Student: The target is a DUF1018 domain-containing protein from Acetobacteraceae.

Target sequence: MRHSRQDQKRLLALVHIAKKDLALEDESYRSLLHRIAGQNSARGMTEKQLNDVLAEFKRLGWEKSPRKKRYVAANRASVRKIFVLWGSLRDHLACKGSRAGLRVFVERMTGVSDPNFLDDQKAQQVIEALKAMQKRKRA

Starting minibinder: SSEAERAEIRRLVARAKRLLAQLPNPDPRLASMLEESIPAFEGQRIPPVLEDEDLDDPEEAIMYLVVLLERAAAQ

Every structure and binding outcome here comes from computation rather than experiment.

How does L55F alter the way the binder recognises the target?

Tutor: Predicted recognition improves, and this variant becomes the incumbent. Leu55, in a binder loop, rests against the target's His16, and Phe55 keeps that partner. A broad aromatic ring may cover the histidine better than leucine's branched tip does.

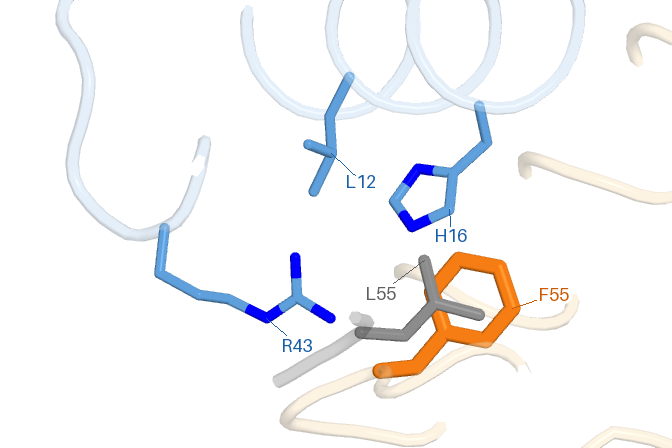
L55F, with the old side chain in gray, the new one in orange, and target residues Leu12, His16 and Arg43 in blue. Each close-up shows one of several predicted models, with close polar atoms joined by dashes; a bond that most other predictions lack is treated as absent in the text.

Student: Could R71K boost the binder's affinity for the target?

Tutor: No, it is predicted to reduce binding, so Arg71 stays. From the binder's third helix, arginine forms a salt bridge with target Asp21 and touches Pro66. Lysine meets target Ile17 and hydrogen-bonds to the Lys64 backbone, but loses Asp21 and Pro66. Positive charge alone seems insufficient without arginine's reach and forked tip.

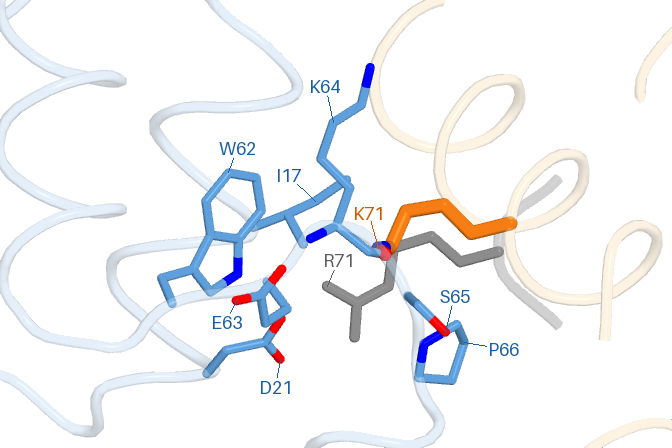
R71K, with target residues including Ile17, Asp21, Lys64 and Pro66.

Student: Is binding better after M63E, or not?

Tutor: It's predicted to be worse, so the edit is dropped. Met63, on the binder's third helix, lies along target Lys9 and Arg10. Glutamate keeps both and adds a salt bridge to Arg10, while binder Val67 loses target Ala13, among other shifts. Lysine and arginine have long hydrocarbon stems, which may prefer methionine beside them.

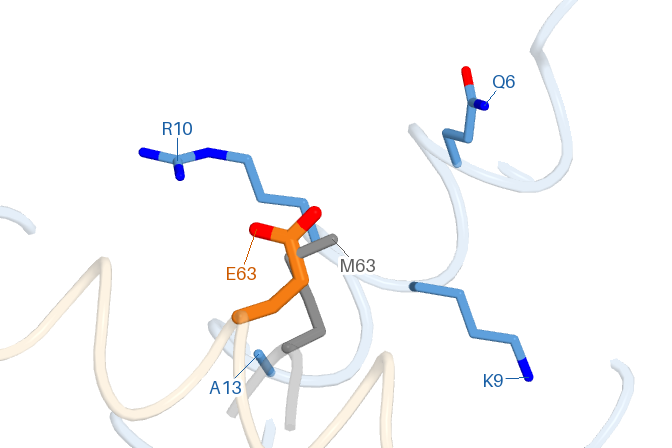
M63E beside target residues Gln6, Lys9, Arg10 and Ala13.

Student: What does V67F do to recognition of the target?

Tutor: Predicted recognition worsens sharply, and the incumbent stands. Val67, on the binder's third helix, nestles among target Arg10, Ala13, Leu14 and Ile17. With phenylalanine, the binder cannot be placed reliably, so there are no new contacts to interpret. The ring is probably too large for that space.

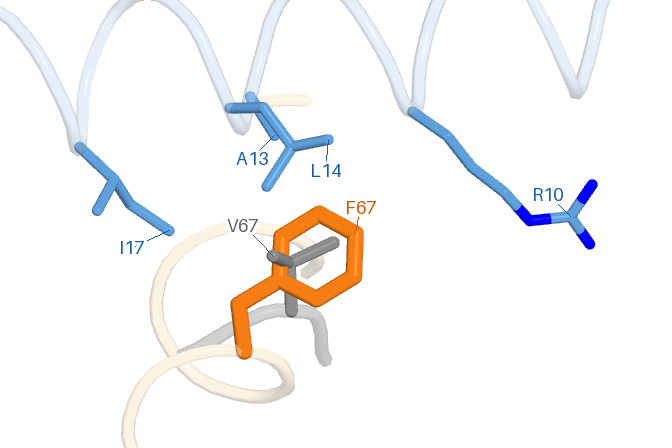
V67F among target residues Arg10, Ala13, Leu14 and Ile17.

Student: Could L68K strengthen the binder's hold?

Tutor: Yes, it is expected to boost binding, and it joins L55F in the incumbent. At this position on the binder's third helix, leucine and lysine both touch target Ile17, so the contacts don't explain the gain. Possibly lysine's stem preserves the packing while its charged end sits comfortably in water.

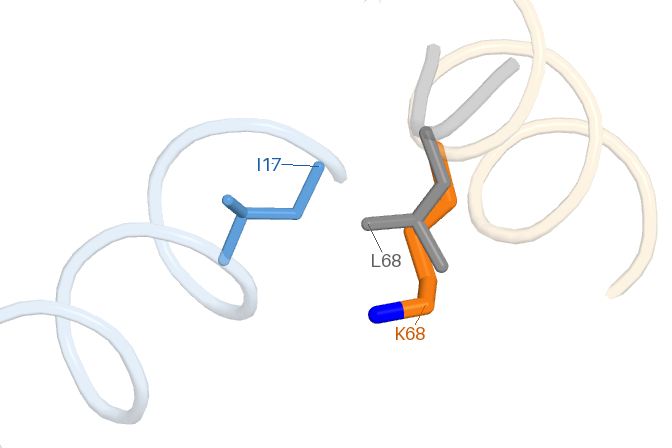
L68K next to target residue Ile17.

Student: Does V67Y make binding better, or not?

Tutor: No, modelled binding is far worse, and the binder keeps Val67. Valine fits against target Arg10, Ala13, Leu14 and Ile17, whereas tyrosine yields no trustworthy arrangement of the complex. This echoes phenylalanine and suggests that an aromatic ring is too bulky here, with or without a hydroxyl.

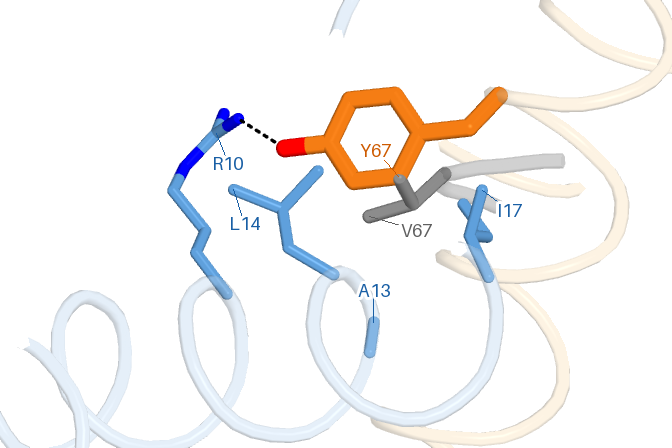
V67Y with target residues Arg10, Ala13, Leu14 and Ile17.

Student: How does recognition change with M63R?

Tutor: It worsens greatly in the prediction, so Met63 remains. The binder's methionine lies against target Lys9 and Arg10, and arginine would bring another positive charge to them. Repulsion is plausible, though the modelled complex is too uncertain to show it. Since glutamate also does worse, the position seems to prefer an uncharged side chain.

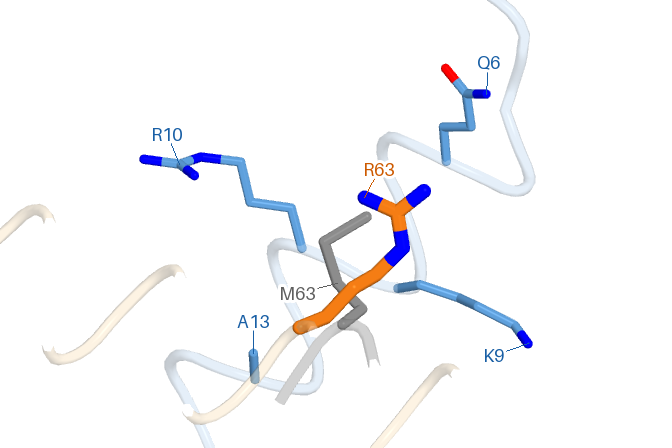
M63R near target residues Gln6, Lys9, Arg10 and Ala13.

Student: Might V67E raise affinity?

Tutor: No, it is predicted to reduce binding severely, and it is set aside. Glutamate retains valine's contacts with target Arg10, Ala13 and Leu14 and forms a salt bridge with Arg10, but loses Ile17. Burying a charge in this largely nonpolar patch probably costs more than the bridge repays.

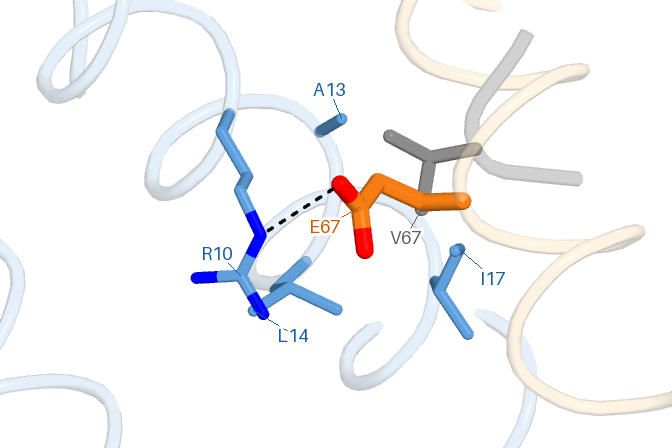
V67E amid target residues Arg10, Ala13, Leu14 and Ile17.

Student: Is binding better with E60D, or not?

Tutor: Better, yes, by prediction, so the incumbent now carries E60D too. Glu60, on the binder's third helix, touches target Lys9 and Leu12. Aspartate keeps Leu12 and makes a salt bridge with Lys9. Being one carbon shorter apparently puts the same charge in a more useful place.

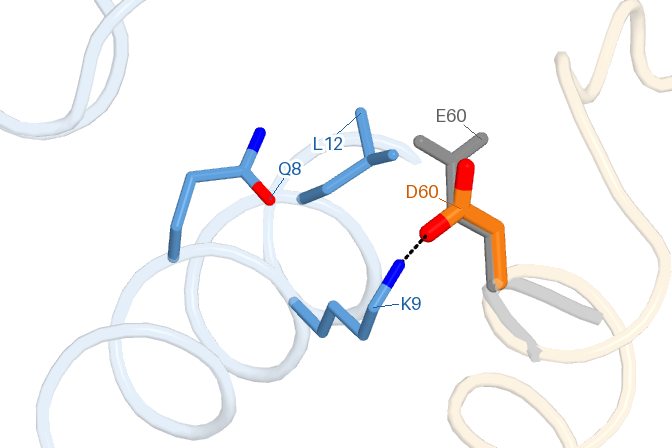
E60D beside target residues Gln8, Lys9 and Leu12.

Student: How does Y64T affect recognition?

Tutor: Computed recognition becomes much worse, so Tyr64 is kept. From the binder's third helix, its ring spans target Ala13, His16 and Ile17, while threonine reaches only Ala13. The small side chain likely leaves that surface uncovered, and threonine is also generally less suited to a helix.

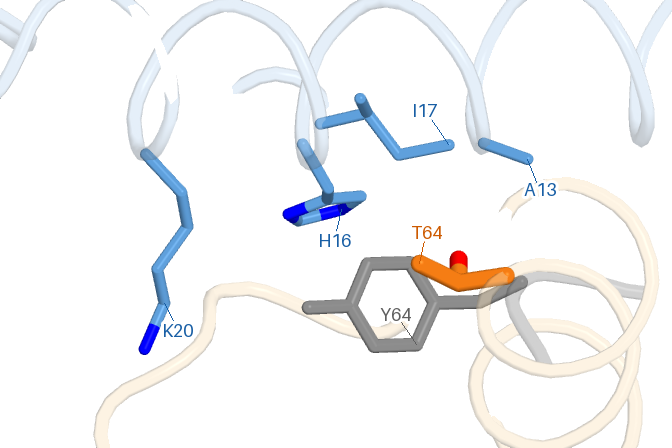
Y64T with target residues Ala13, His16, Ile17 and Lys20.

Student: Could L50G tighten binding?

Tutor: No, it is expected to weaken binding, and the incumbent holds. Neither residue at this binder loop position has a lasting contact with the target. Yet binder Glu53 loses its hydrogen bonds to target His16, and binder Asp54 loses its salt bridge to target Arg43. Glycine's flexibility may unsettle the loop that presents them.

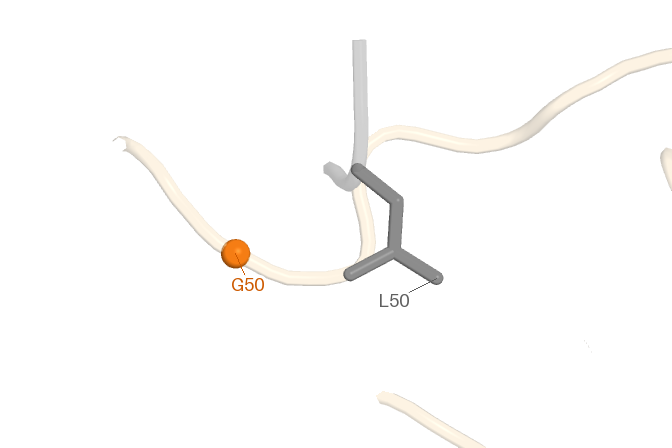
L50G, with the old binder laid onto the new pose and no target residue near enough to draw.

Student: After D52E, is binding better or not?

Tutor: Not better; it's predicted to be about the same, so Asp52 stays. Neither acid engages the target steadily from this part of the binder's loop. Hydrogen bonds drop out between the binder's Glu53 backbone and target His16, and between binder Asp54 and target Ser41, apparently at little cost.

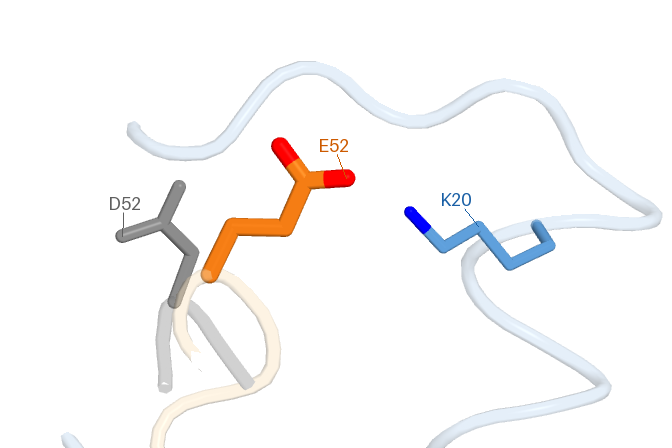
D52E near target residue Lys20.

Student: How does R71E alter recognition?

Tutor: Predicted recognition worsens dramatically, and the edit is discarded. In the incumbent, Arg71 touches target Ile17, pairs with Asp21 and hydrogen-bonds to the target's backbone at Glu63 and Lys64. Glutamate trades all that for a salt bridge to target Lys69, and binder Val67 loses target Leu14. A carboxylate cannot donate those hydrogen bonds and probably repels Asp21.

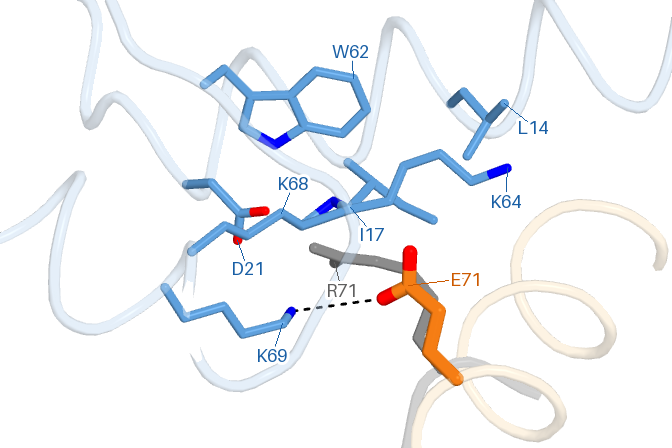
R71E, with target residues including Ile17, Asp21, Lys64 and Lys69.

Student: Could R11A boost affinity?

Tutor: No, predicted binding stays roughly level, and the incumbent is unchanged. Arg11, on the binder's first helix, only grazes target Gln6, and alanine makes no persistent contact. There seems to be little here to lose.

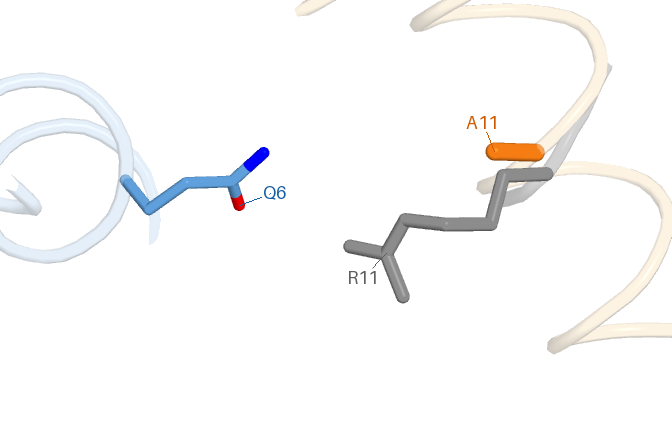
R11A near target residue Gln6.

Student: Is binding any better after E53L?

Tutor: Not better; it's essentially unchanged in the prediction, so Glu53 remains. This binder loop residue hydrogen-bonds to target His16 and forms a salt bridge with Lys20. Leucine instead leans against Lys20, while binder Val67 gains contact with target Arg10. The new packing may offset the lost polar bonds.

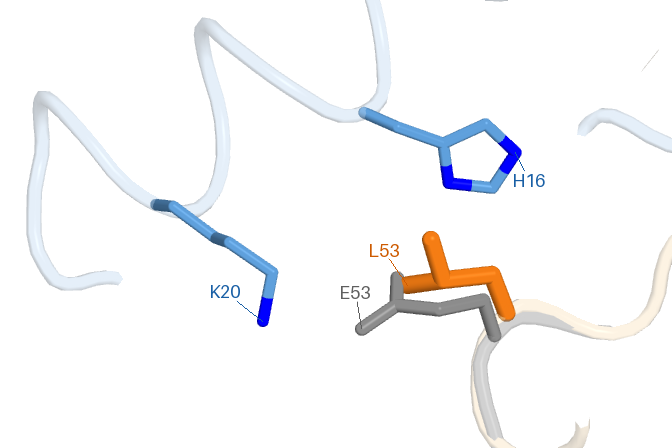
E53L beside target residues His16 and Lys20.

Student: What happens to recognition with D60I?

Tutor: Modelled recognition worsens, so the binder keeps Asp60. Isoleucine touches target Lys9 and Leu12 but cannot form the salt bridge. Binder Glu59 picks up a bridge to Lys9, while the binder's loop loses some contacts with target His16, Ser41 and Arg43. Together with E60D, this suggests that a well-placed charge matters more here than packing alone.

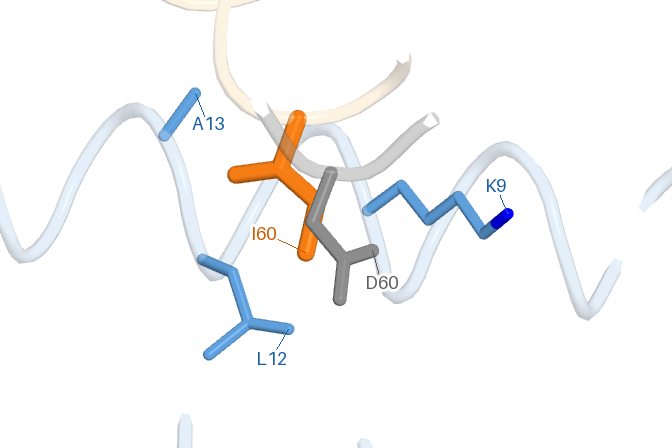
D60I with target residues Lys9, Leu12 and Ala13.

Student: Might F55V improve the binder's grip?

Tutor: No, it is predicted to reduce binding greatly, and Phe55 stays. Valine still touches target His16, but binder Glu53 loses a hydrogen bond to that histidine. A new salt bridge from binder Asp54 to target Arg30 does not rescue it. The results for valine, leucine and phenylalanine suggest that this position rewards a broad side chain.

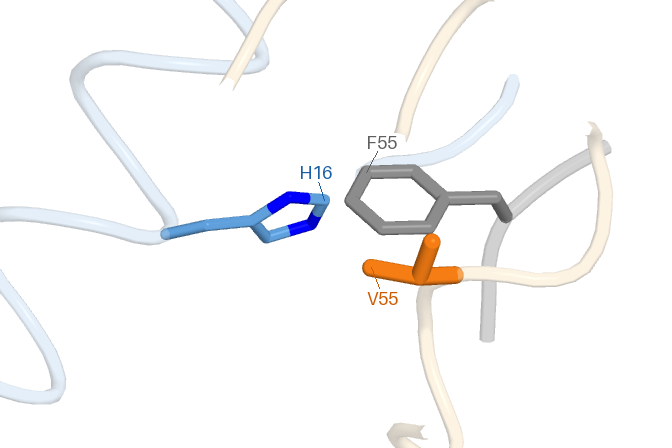
F55V next to target residue His16.

Student: Is binding better after E8D, or not?

Tutor: Not better; computed binding is about the same, and the edit is not carried forward. Glu8, on the binder's first helix, hydrogen-bonds to target Gln6, whereas aspartate forms a salt bridge with target Arg5. One polar contact appears to substitute for the other.

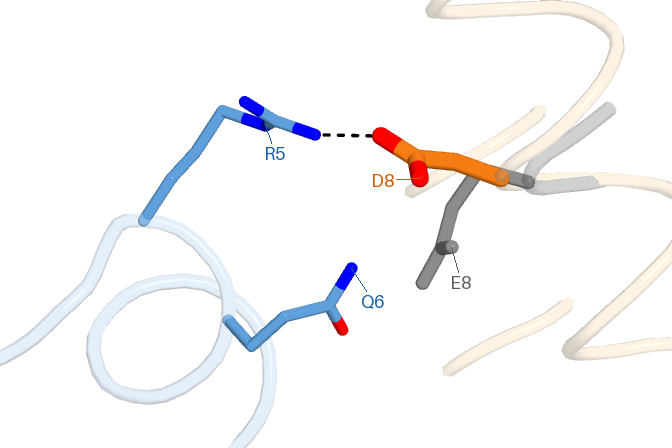
E8D beside target residues Arg5 and Gln6.

Student: Which design is best overall?

Tutor: The incumbent carrying L55F, E60D and L68K. It is predicted to bind far better than the starting design, and its interface is modelled with confidence.

Final sequence: SSEAERAEIRRLVARAKRLLAQLPNPDPRLASMLEESIPAFEGQRIPPVLEDEDFDDPEDAIMYLVVKLERAAAQ

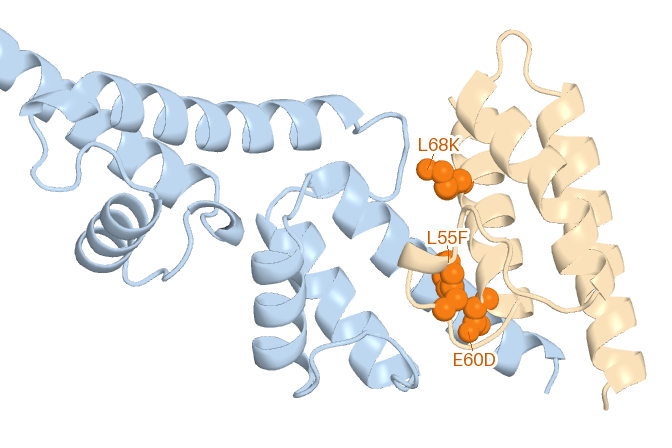
The whole final complex, with the target in pale blue, the binder in pale orange, and the side chains changed by L55F, E60D and L68K as orange spheres.

Student: So what does this target want from a binder?

Tutor: The predictions favor a helix with an uncharged centre laid against the target's helix from Lys9 to Ile17. That means a flexible, nonpolar Met63, a broad aromatic Tyr64 and a compact Val67 on the binder. From the neighbouring binder loop, they favor the ring of Phe55 against target His16.

Around that centre, they favor well-placed charges: a short acid at binder position 60 for target Lys9, and arginine at 71 for target Asp21 and the nearby backbone. Lysine is preferred to leucine at binder position 68, for reasons the contacts leave open. Binder Asp54 and Asp56 also pair with target Arg43, and binder Glu70 with target Arg10, though no variant tests them directly. Binder positions 8, 11, 52 and 53 tolerate the edits tried.

On the binder, the predictions argue against rings or an acid at 67, either charge at 63, small side chains at 55 or 64, isoleucine at 60, lysine or glutamate at 71, and glycine at 50. Even on this positively charged surface, they favor keeping the nonpolar centre intact over trading it for another salt bridge.